Minibinder mutations against a hymenopteran glutathione S-transferase D1-like protein

Target, glutathione S-transferase D1-like from Hymenoptera: MSVDLYYTPMSPPCRAVLLTAEAIGFPLNLKEIDLMGGEHLKPEYEQLNPQKTVPFLVDGAYKLTESRAIMSYLVDEYGKNPRLNPQTPIGRALVNQRLHFDMFLFKNVRNYYFPVAFGQAQDYNPEQYQKLQGAFEVLNNFLEGQDYATGRYLTIADLSLAATVSTAEIFNFELENYPNVTKWMEKMKTSAPGYRKANGEGVQIFKNVLENLQNKDKS

Starting binder: DDDDDDDGEDFDEALERFLREFRRLVRELREALRNPNLTEEEREKILEKYSVKFIKLEFAFMAKFWDV

Folding the sequences together gives this model.
């Protein structure tokens, strides 16, 4: 029986789930949703997923939204290495805390960059930039003296954060001001299982979309 | 600010904003094309400019359906 993932390649939360599947070596049956064409608004999708969102997982009778819940489920149900989602109370709490922090980090990346990128604002908001800087300072502090977001070992927290941080890189966010984040991200790009396929390809698709929009604006 | 952080905007509100902005762009395009002095080149540039605006609006709406 296959485990289906409804997704889009550009979406950071979708890329986080793809990174998780690679990290556990578990094949997902990928079902790309045409969000630009409104496929998520059709009755067929809405009946399955009332939130109308991606990513969306179907495993037999079970249906699950929210990337960070999906990631936890995949590791716990199909993973053979529990270190990706630790079983001790403190280990699990740290992973959960970092996953909630990643929601905050992604919101700040989105709130600063997306309005200008998608024509909803003319100028970048300096107050929003200060909030984005503050969020990256916190991430830099979490990584101080550690190999990964929660300690010595790779977890789903790192996978979710990598999808978010790589999205900030698409917009040329100044990661060099955050040395721990920069070093950690270089490690994720080289060491996370299947990073290029699971995350890098979606990043490149997003870059291509932005470049095409910018080139057409020049006329 | 409040517009940028409106994570509580439901589907109906997001759709209404999208449709309102869509209709605004249609009106602007129609008005821009009414200029009787447009060359064929100028007309083509106007059409290209607005096609980009419509695509950007679609991406803004689509991105609301990525989870956080």
């Amino acid at each position: 029986m296959s485990v289906d993932l409804y997704y889009t390649p550009m979406s950071p939360p979708c890329r986080a789930v793809l990174l998780t599947a690679e990290a556990i070596g578990f094949p997902l049956n990928l079902k790309e949703i045409d969000l630009m064409g409104g496929e998520h608004l059709k009755p067929e999708y809405e009946q399955l997923n009332p939130q109308k969102t991606v990513p969306f997982l179907v495993d037999g009778a079970y249906k699950l939204t929210e990337s960070r819940a999906i990631m936890s489920y995949l590791v716990d149900e199909y993973g053979k290495n529990p270190r990706l989602n630790p079983q001790t109370p403190i280990g699990r709490a740290l992973v959960n805390q970092r996953l909630h922090f990643d929601m905050f980090l992604f919101k700040n990346v989105r709130n600063y960059y997306f309005p200008v990128a998608f024509g909803q604002a003319q100028d970048y908001n300096p107050e929003q930039y200060q909030k984005l800087q503050g969020a990256f300072e916190v991430l830099n502090n979490f990584l101080e003296g550690q190999d990964y977001a929660t300690g010595r070992y790779l977890t789903i927290a790192d996978l979710s954060l990598a999808a978010t941080v790589s999205t900030a890189e698409i917009f040329n966010f100044e990661l060099e001001n955050y040395p721990n984040v920069t070093k950690w991200m270089e490690k994720m790009k080289t060491s996370a299982p299947g990073y290029r396929k699971a995350n890098g390809e979606g990043v490149q698709i997003f870059k291509n979309v932005l470049e095409n929009l910018q080139n057409k604006d020049k006329s | 600010d409040d517009d940028d952080d409106d994570d509580g905007e439901d589907f109906d509100e997001a759709l209404e904003r999208f449709l309102r902005e869509f209709r605004r762009l249609v009106r602007e395009l129609r008005e821009a094309l009414r200029n009787p002095n447009l060359t064929e080149e100028e007309r083509e540039k106007i059409l290209e400019k607005y096609s980009v605006k419509f695509i950007k609006l679609e991406f803004a709406f689509m991105a609301k359906f990525w989870d956080v």

All structures and outcomes here are computational predictions, judged at the binding interface rather than measured.

1. With Asp5Gln + Ile55Ala + Asp67Glu, predicted binding holds steady. The binder's N-terminal loop loses its hydrogen bond to target Asn111, and Ala55 in the second helix only grazes target Leu213. In the C-terminal tail, the longer Glu67 adds contacts with target Pro55 and Ser67, while the backbone nearby gains hydrogen bonds to target Arg110. Gains and losses may cancel. The starting design remains the baseline.

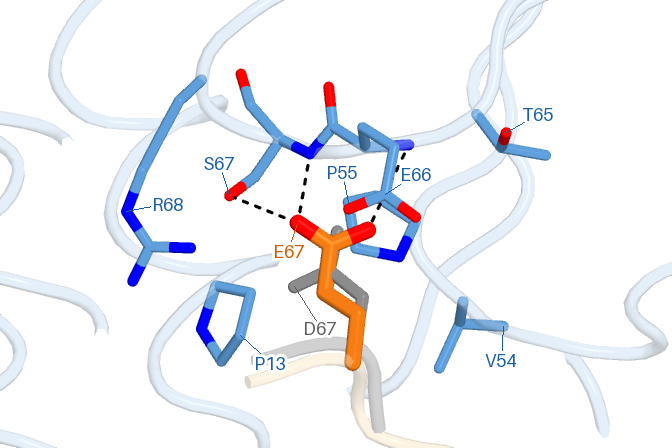
Asp67Glu near target Pro13, Pro55, Glu66 and Ser67, with the old side chain gray, the new one orange and target residues blue. In every panel, a dashed line is a polar contact in that particular model; a bond that most other predictions lack is treated as absent in the text.

2. The Glu58Arg + Trp66Arg mutant looks like a large step backward in the prediction, with no reliable binding pose. In the baseline, Glu58 rests on target Met36 from the second helix, and Trp66 in the tail nestles among target Met10, Ser11, Pro12, Phe114 and Phe206. A charge in that mostly nonpolar pocket is the likelier problem, though neither mutation is tested alone.

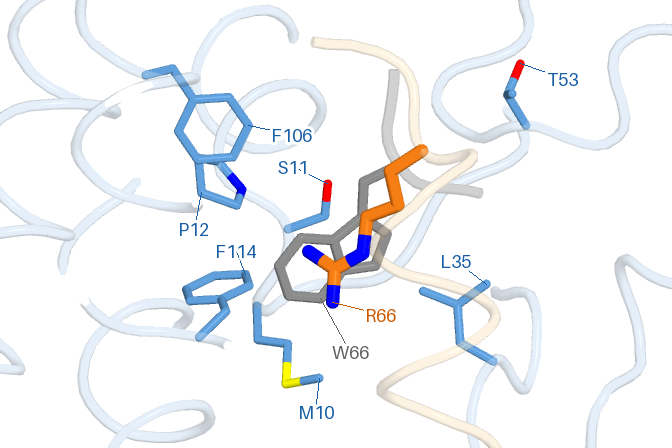
Trp66Arg with target Met10, Ser11, Pro12 and Phe114.

3. Lys56Ser + Leu57Met + Val68Tyr sharply weakens predicted binding, and the complex cannot be placed with confidence. Binder Lys56 normally lays its hydrocarbon stem on target Phe118 and Leu213 and forms a salt bridge with target Asp217; serine is too short for that double role. Leu57 has little contact to lose, while tyrosine may crowd the spot where terminal Val68 meets target Met103.

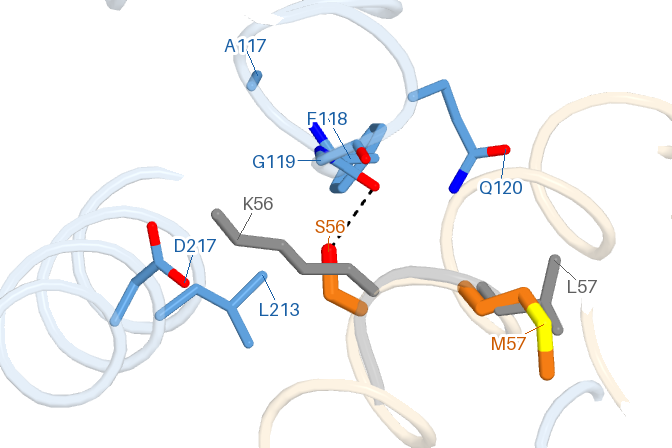
Lys56Ser and Leu57Met near target Phe118, Gln120, Leu213 and Asp217.

4. Lys56Asn + Phe59Leu + Asp67Lys versus the baseline: predicted to be far weaker, with no dependable pose. Asparagine lacks the reach and charge of Lys56, and leucine shrinks the side chain covering target Met10, Met36, Phe118 and Val209. Lys67 might seem a good partner for target Glu66, but the combination shows no such benefit.

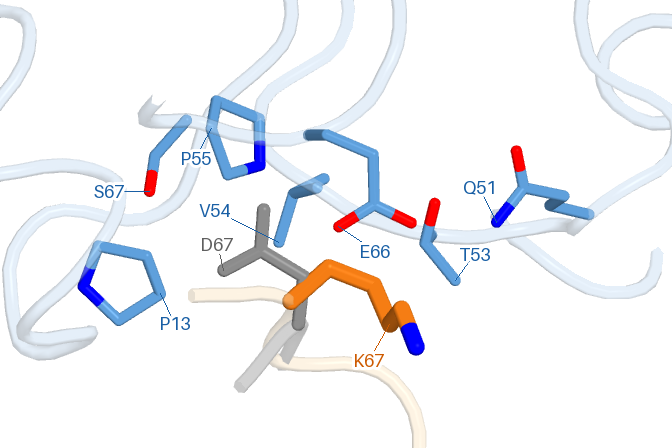
Asp67Lys among target Pro13, Val54, Glu66 and Ser67.

5. If you make Lys56Ile + Phe59Tyr, predicted binding goes down. Ile56 still lies against target Phe118 and Leu213 but cannot form the salt bridge to Asp217. Tyr59 trades target Met10 for Leu213 and brings a hydroxyl to a greasy patch. Either the lost charge pair or the added polarity could explain the decline.

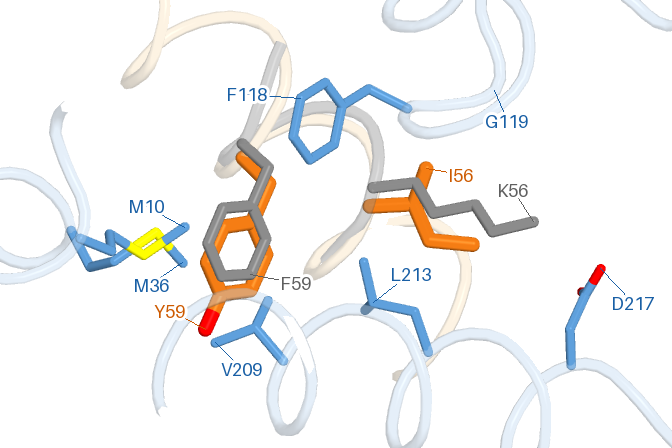
Phe59Tyr and Lys56Ile with target Met10, Met36, Phe118, Leu213 and Asp217.

6. With Lys56Arg + Phe61Met + Met62Leu, modelled binding drops steeply and no convincing pose emerges. All three sit in the second helix. Arginine keeps the charge facing target Asp217, and Phe61 only brushes target Leu41. Branched leucine may fit target Leu35 and Met36 less easily than flexible methionine, but the old contacts do not explain so large a loss.

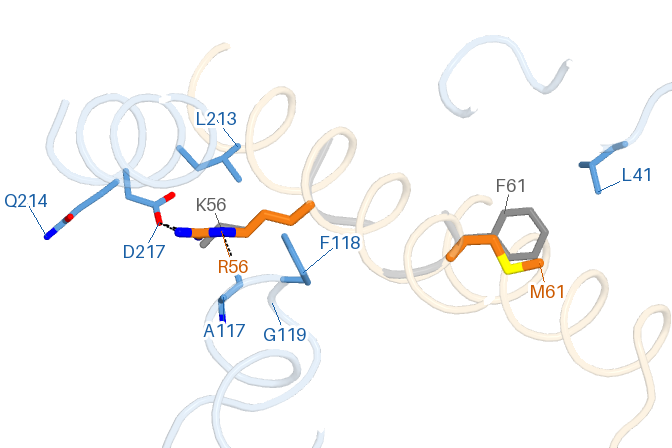
Lys56Arg and Phe61Met near target Leu41, Phe118, Leu213 and Asp217.

7. The Leu57Ile + Phe59Leu + Asp67Glu mutant looks like a wash in the model. Position 57 stays peripheral. Leu59 gives up target Met10 but keeps Met36, Phe118 and Val209, so an aromatic ring appears dispensable here. Glu67 adds a hydrogen bond to target Ser67. Elsewhere, binder Asp5 pairs with target Lys107, and binder Val68 leaves target Met103. The baseline is unchanged.

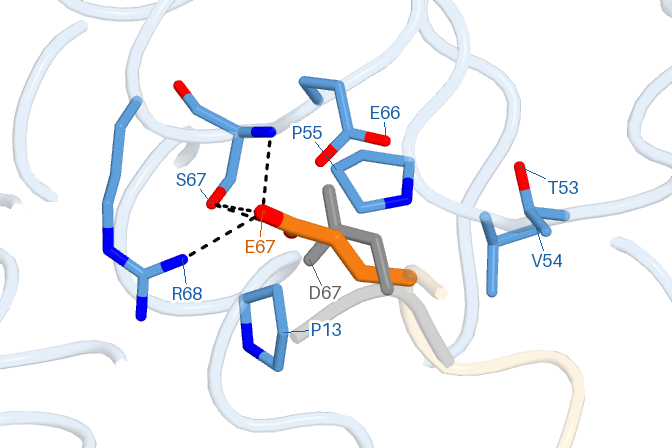
Asp67Glu beside target Pro13, Val54, Glu66 and Ser67.

8. Glu58Lys + Val68Asn strengthens predicted binding. Lys58 keeps the contact with target Met36 and adds a hydrogen bond to its backbone. Asn68 exchanges packing on target Met103 for a hydrogen bond to Arg110, retaining the backbone bond to target Arg68. A polar terminal residue plausibly suits these basic neighbors, though the two mutations share the credit. Both carry forward into the new baseline.

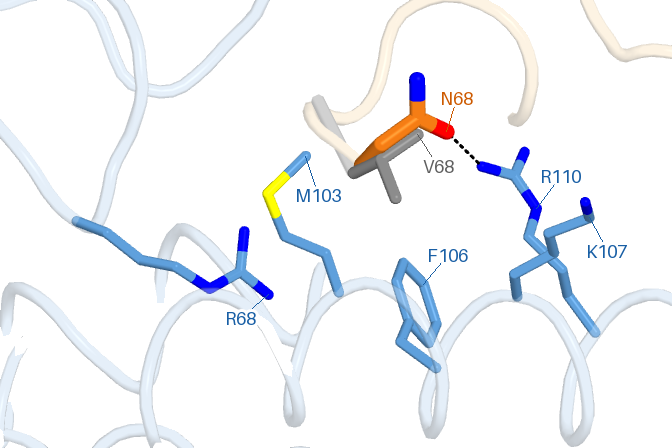
Val68Asn with target Arg68, Met103 and Arg110.

9. Asp6Tyr + Trp66Gln + Asp67Gln versus the baseline: much weaker by prediction, with the binding mode unresolved. The mutations remove the salt bridge from the N-terminal loop's Asp6 to target Arg110, the indole filling the pocket at target Phe114 and Phe206, and the acid near target Ser67. Losing tryptophan is again a leading suspect, since glutamine offers little nonpolar surface.

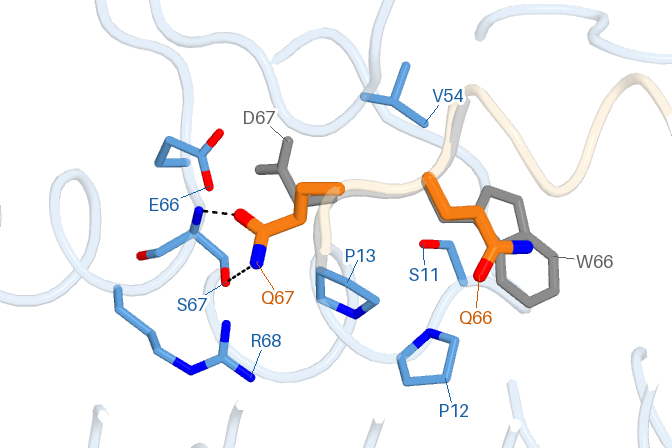
Asp67Gln and Trp66Gln near target Ser11, Pro12, Pro13, Glu66 and Ser67.

10. If you make Ala60Ile + Met62Phe + Trp66Ser, predicted binding falls a long way and no trustworthy pose remains. The helix gains bulk where Ala60 meets target Gln120 and where Met62 meets target Leu35 and Met36. Serine, meanwhile, is far too small to fill the tryptophan pocket. Crowding and lost packing could both contribute.

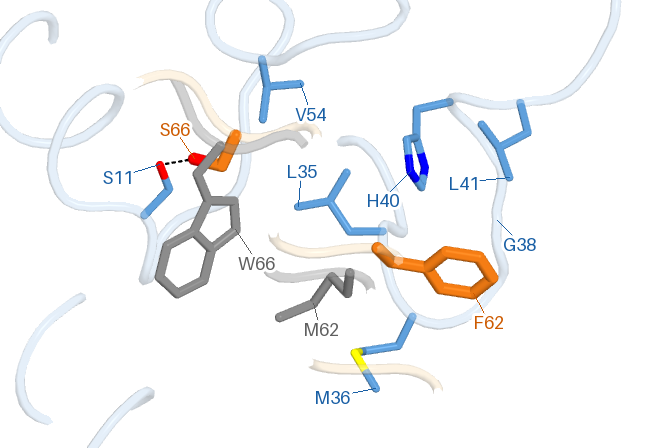
Trp66Ser and Met62Phe with target Ser11, Leu35, Met36 and His40.

11. With Phe11Pro + Phe59Leu + Met62Ala, modelled binding rises, even though each side chain gets smaller and touches less. Pro11, at the start of the first helix, leaves target Leu41 and only skims Lys52. Leu59 loses target Met10, Ala62 keeps only target Leu35, and Lys58 loses its hydrogen bond. However, binder Lys56, Ala60 and Phe61 gain packing on target Gly119, Phe118 and Leu41, respectively, suggesting that less bulk lets the second helix settle better. All three mutations join the baseline.

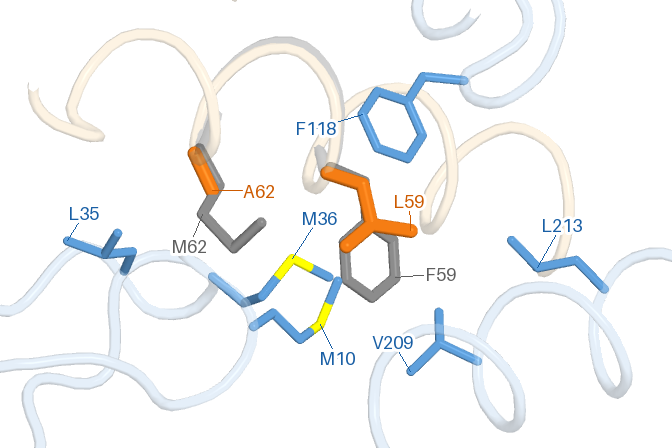
Phe59Leu and Met62Ala against target Met10, Leu35, Met36, Phe118 and Val209.

12. The Asp10Thr + Lys56Arg mutant looks about even with the baseline in the prediction. Position 10, in the N-terminal loop, makes no lasting contact either way. Arg56 loses target Gly119 but preserves the packing on Phe118 and Leu213 and the salt bridge to Asp217. Either long, basic residue seems to serve, so arginine alone is unlikely to explain mutant 6. Neither mutation is kept.

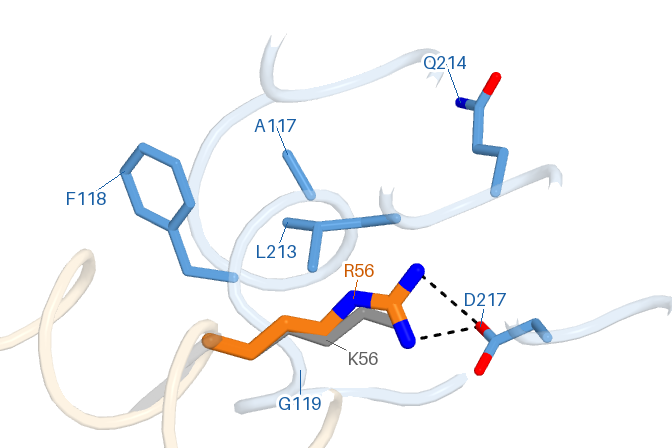
Lys56Arg with target Phe118, Gly119, Leu213 and Asp217.

13. Lys58Met + Trp66Ser + Asp67His greatly weakens predicted binding. Met58 still touches target Met36, but Ser66 replaces all the tryptophan's packing with a hydrogen bond to target Ser11. His67 keeps the backbone bond to target Val54 and shifts onto Thr53, losing Pro13, Glu66 and Ser67. Binder Asn68 also releases target Arg110. The tail appears to lose much of its grip, probably in large part through the emptied pocket.

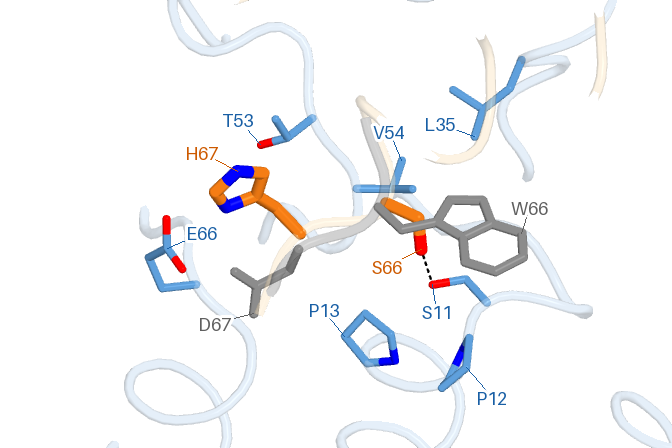
Asp67His and Trp66Ser near target Ser11, Pro12, Pro13, Thr53 and Val54.

14. Lys58Tyr + Leu59Lys + Ala62Met versus the baseline: predicted to be far weaker, without a credible pose. Tyr58 brings a ring beside target Met36, and Met62 restores the starting residue beside target Leu35. The most suspect change is Lys59, which puts a charge where leucine covers the nonpolar target residues Met36, Phe118 and Val209.

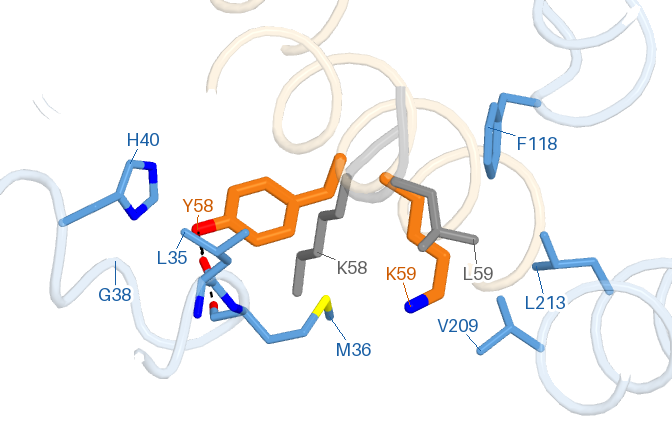
Leu59Lys and Lys58Tyr with target Met36, Phe118 and Val209.

15. If you make Pro11Thr + Ala62Val + Asp67Gly, predicted binding stays put. Thr11 only grazes target Gln51, and Val62 reaches target Met36 as well as Leu35. Gly67 retains just the backbone bond to target Val54. Binder Lys58 and Trp66 gain hydrogen bonds to target Met36 and Ser11, while Leu59 loses target Val209. The acid at 67 thus seems dispensable here, perhaps because other contacts compensate and repulsion from target Glu66 disappears. The baseline stands.

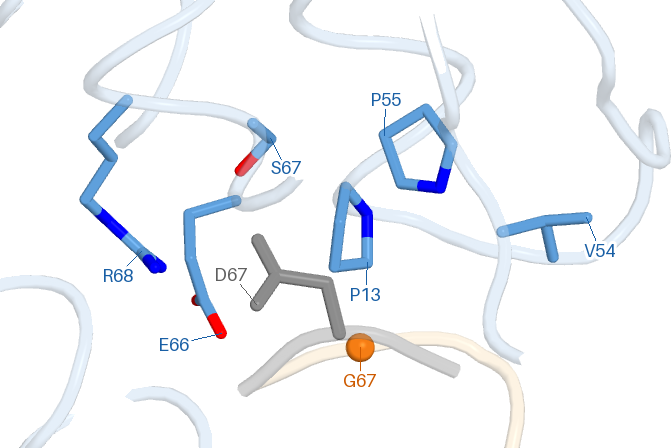
Asp67Gly beside target Pro13, Val54, Glu66 and Ser67.

The best design is mutant 11, carrying Phe11Pro + Glu58Lys + Phe59Leu + Met62Ala + Val68Asn, with a confidently modelled interface and much better predicted binding than the start: DDDDDDDGEDPDEALERFLREFRRLVRELREALRNPNLTEEEREKILEKYSVKFIKLKLAFAAKFWDN

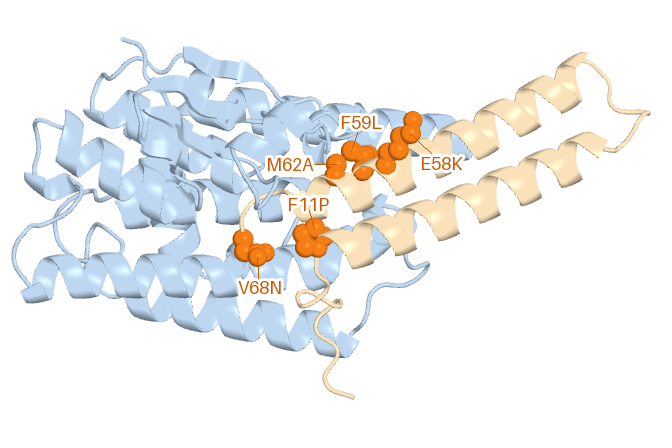
The final complex, with the target pale blue, the binder pale orange and side chains that differ from the start as orange spheres.

The predictions favor a binder that engages this target through its second helix and C-terminal tail. Keep Trp66 in the pocket formed by target Met10, Pro12, Phe114 and Phe206: every mutant replacing it fares far worse, although all use polar replacements and carry other mutations. Position 56 appears to need a long, basic side chain that crosses target Phe118 and Leu213 to reach Asp217. Position 59 suits leucine or phenylalanine against target Met36, Phe118 and Val209. The favored design also has lysine at 58, a small residue at 62 and asparagine at 68 beside target Arg110.

Binder Phe65, never mutated, packs against target His40, Leu41 and Lys52, and both it and residue 67 bond backbone to backbone with target Val54. Position 67 accommodates aspartate, glutamate or glycine. On the evidence of combined mutations, the predictions argue against polar replacements for Trp66, uncharged residues at 56, tyrosine or lysine at 59, and leucine or phenylalanine at 62.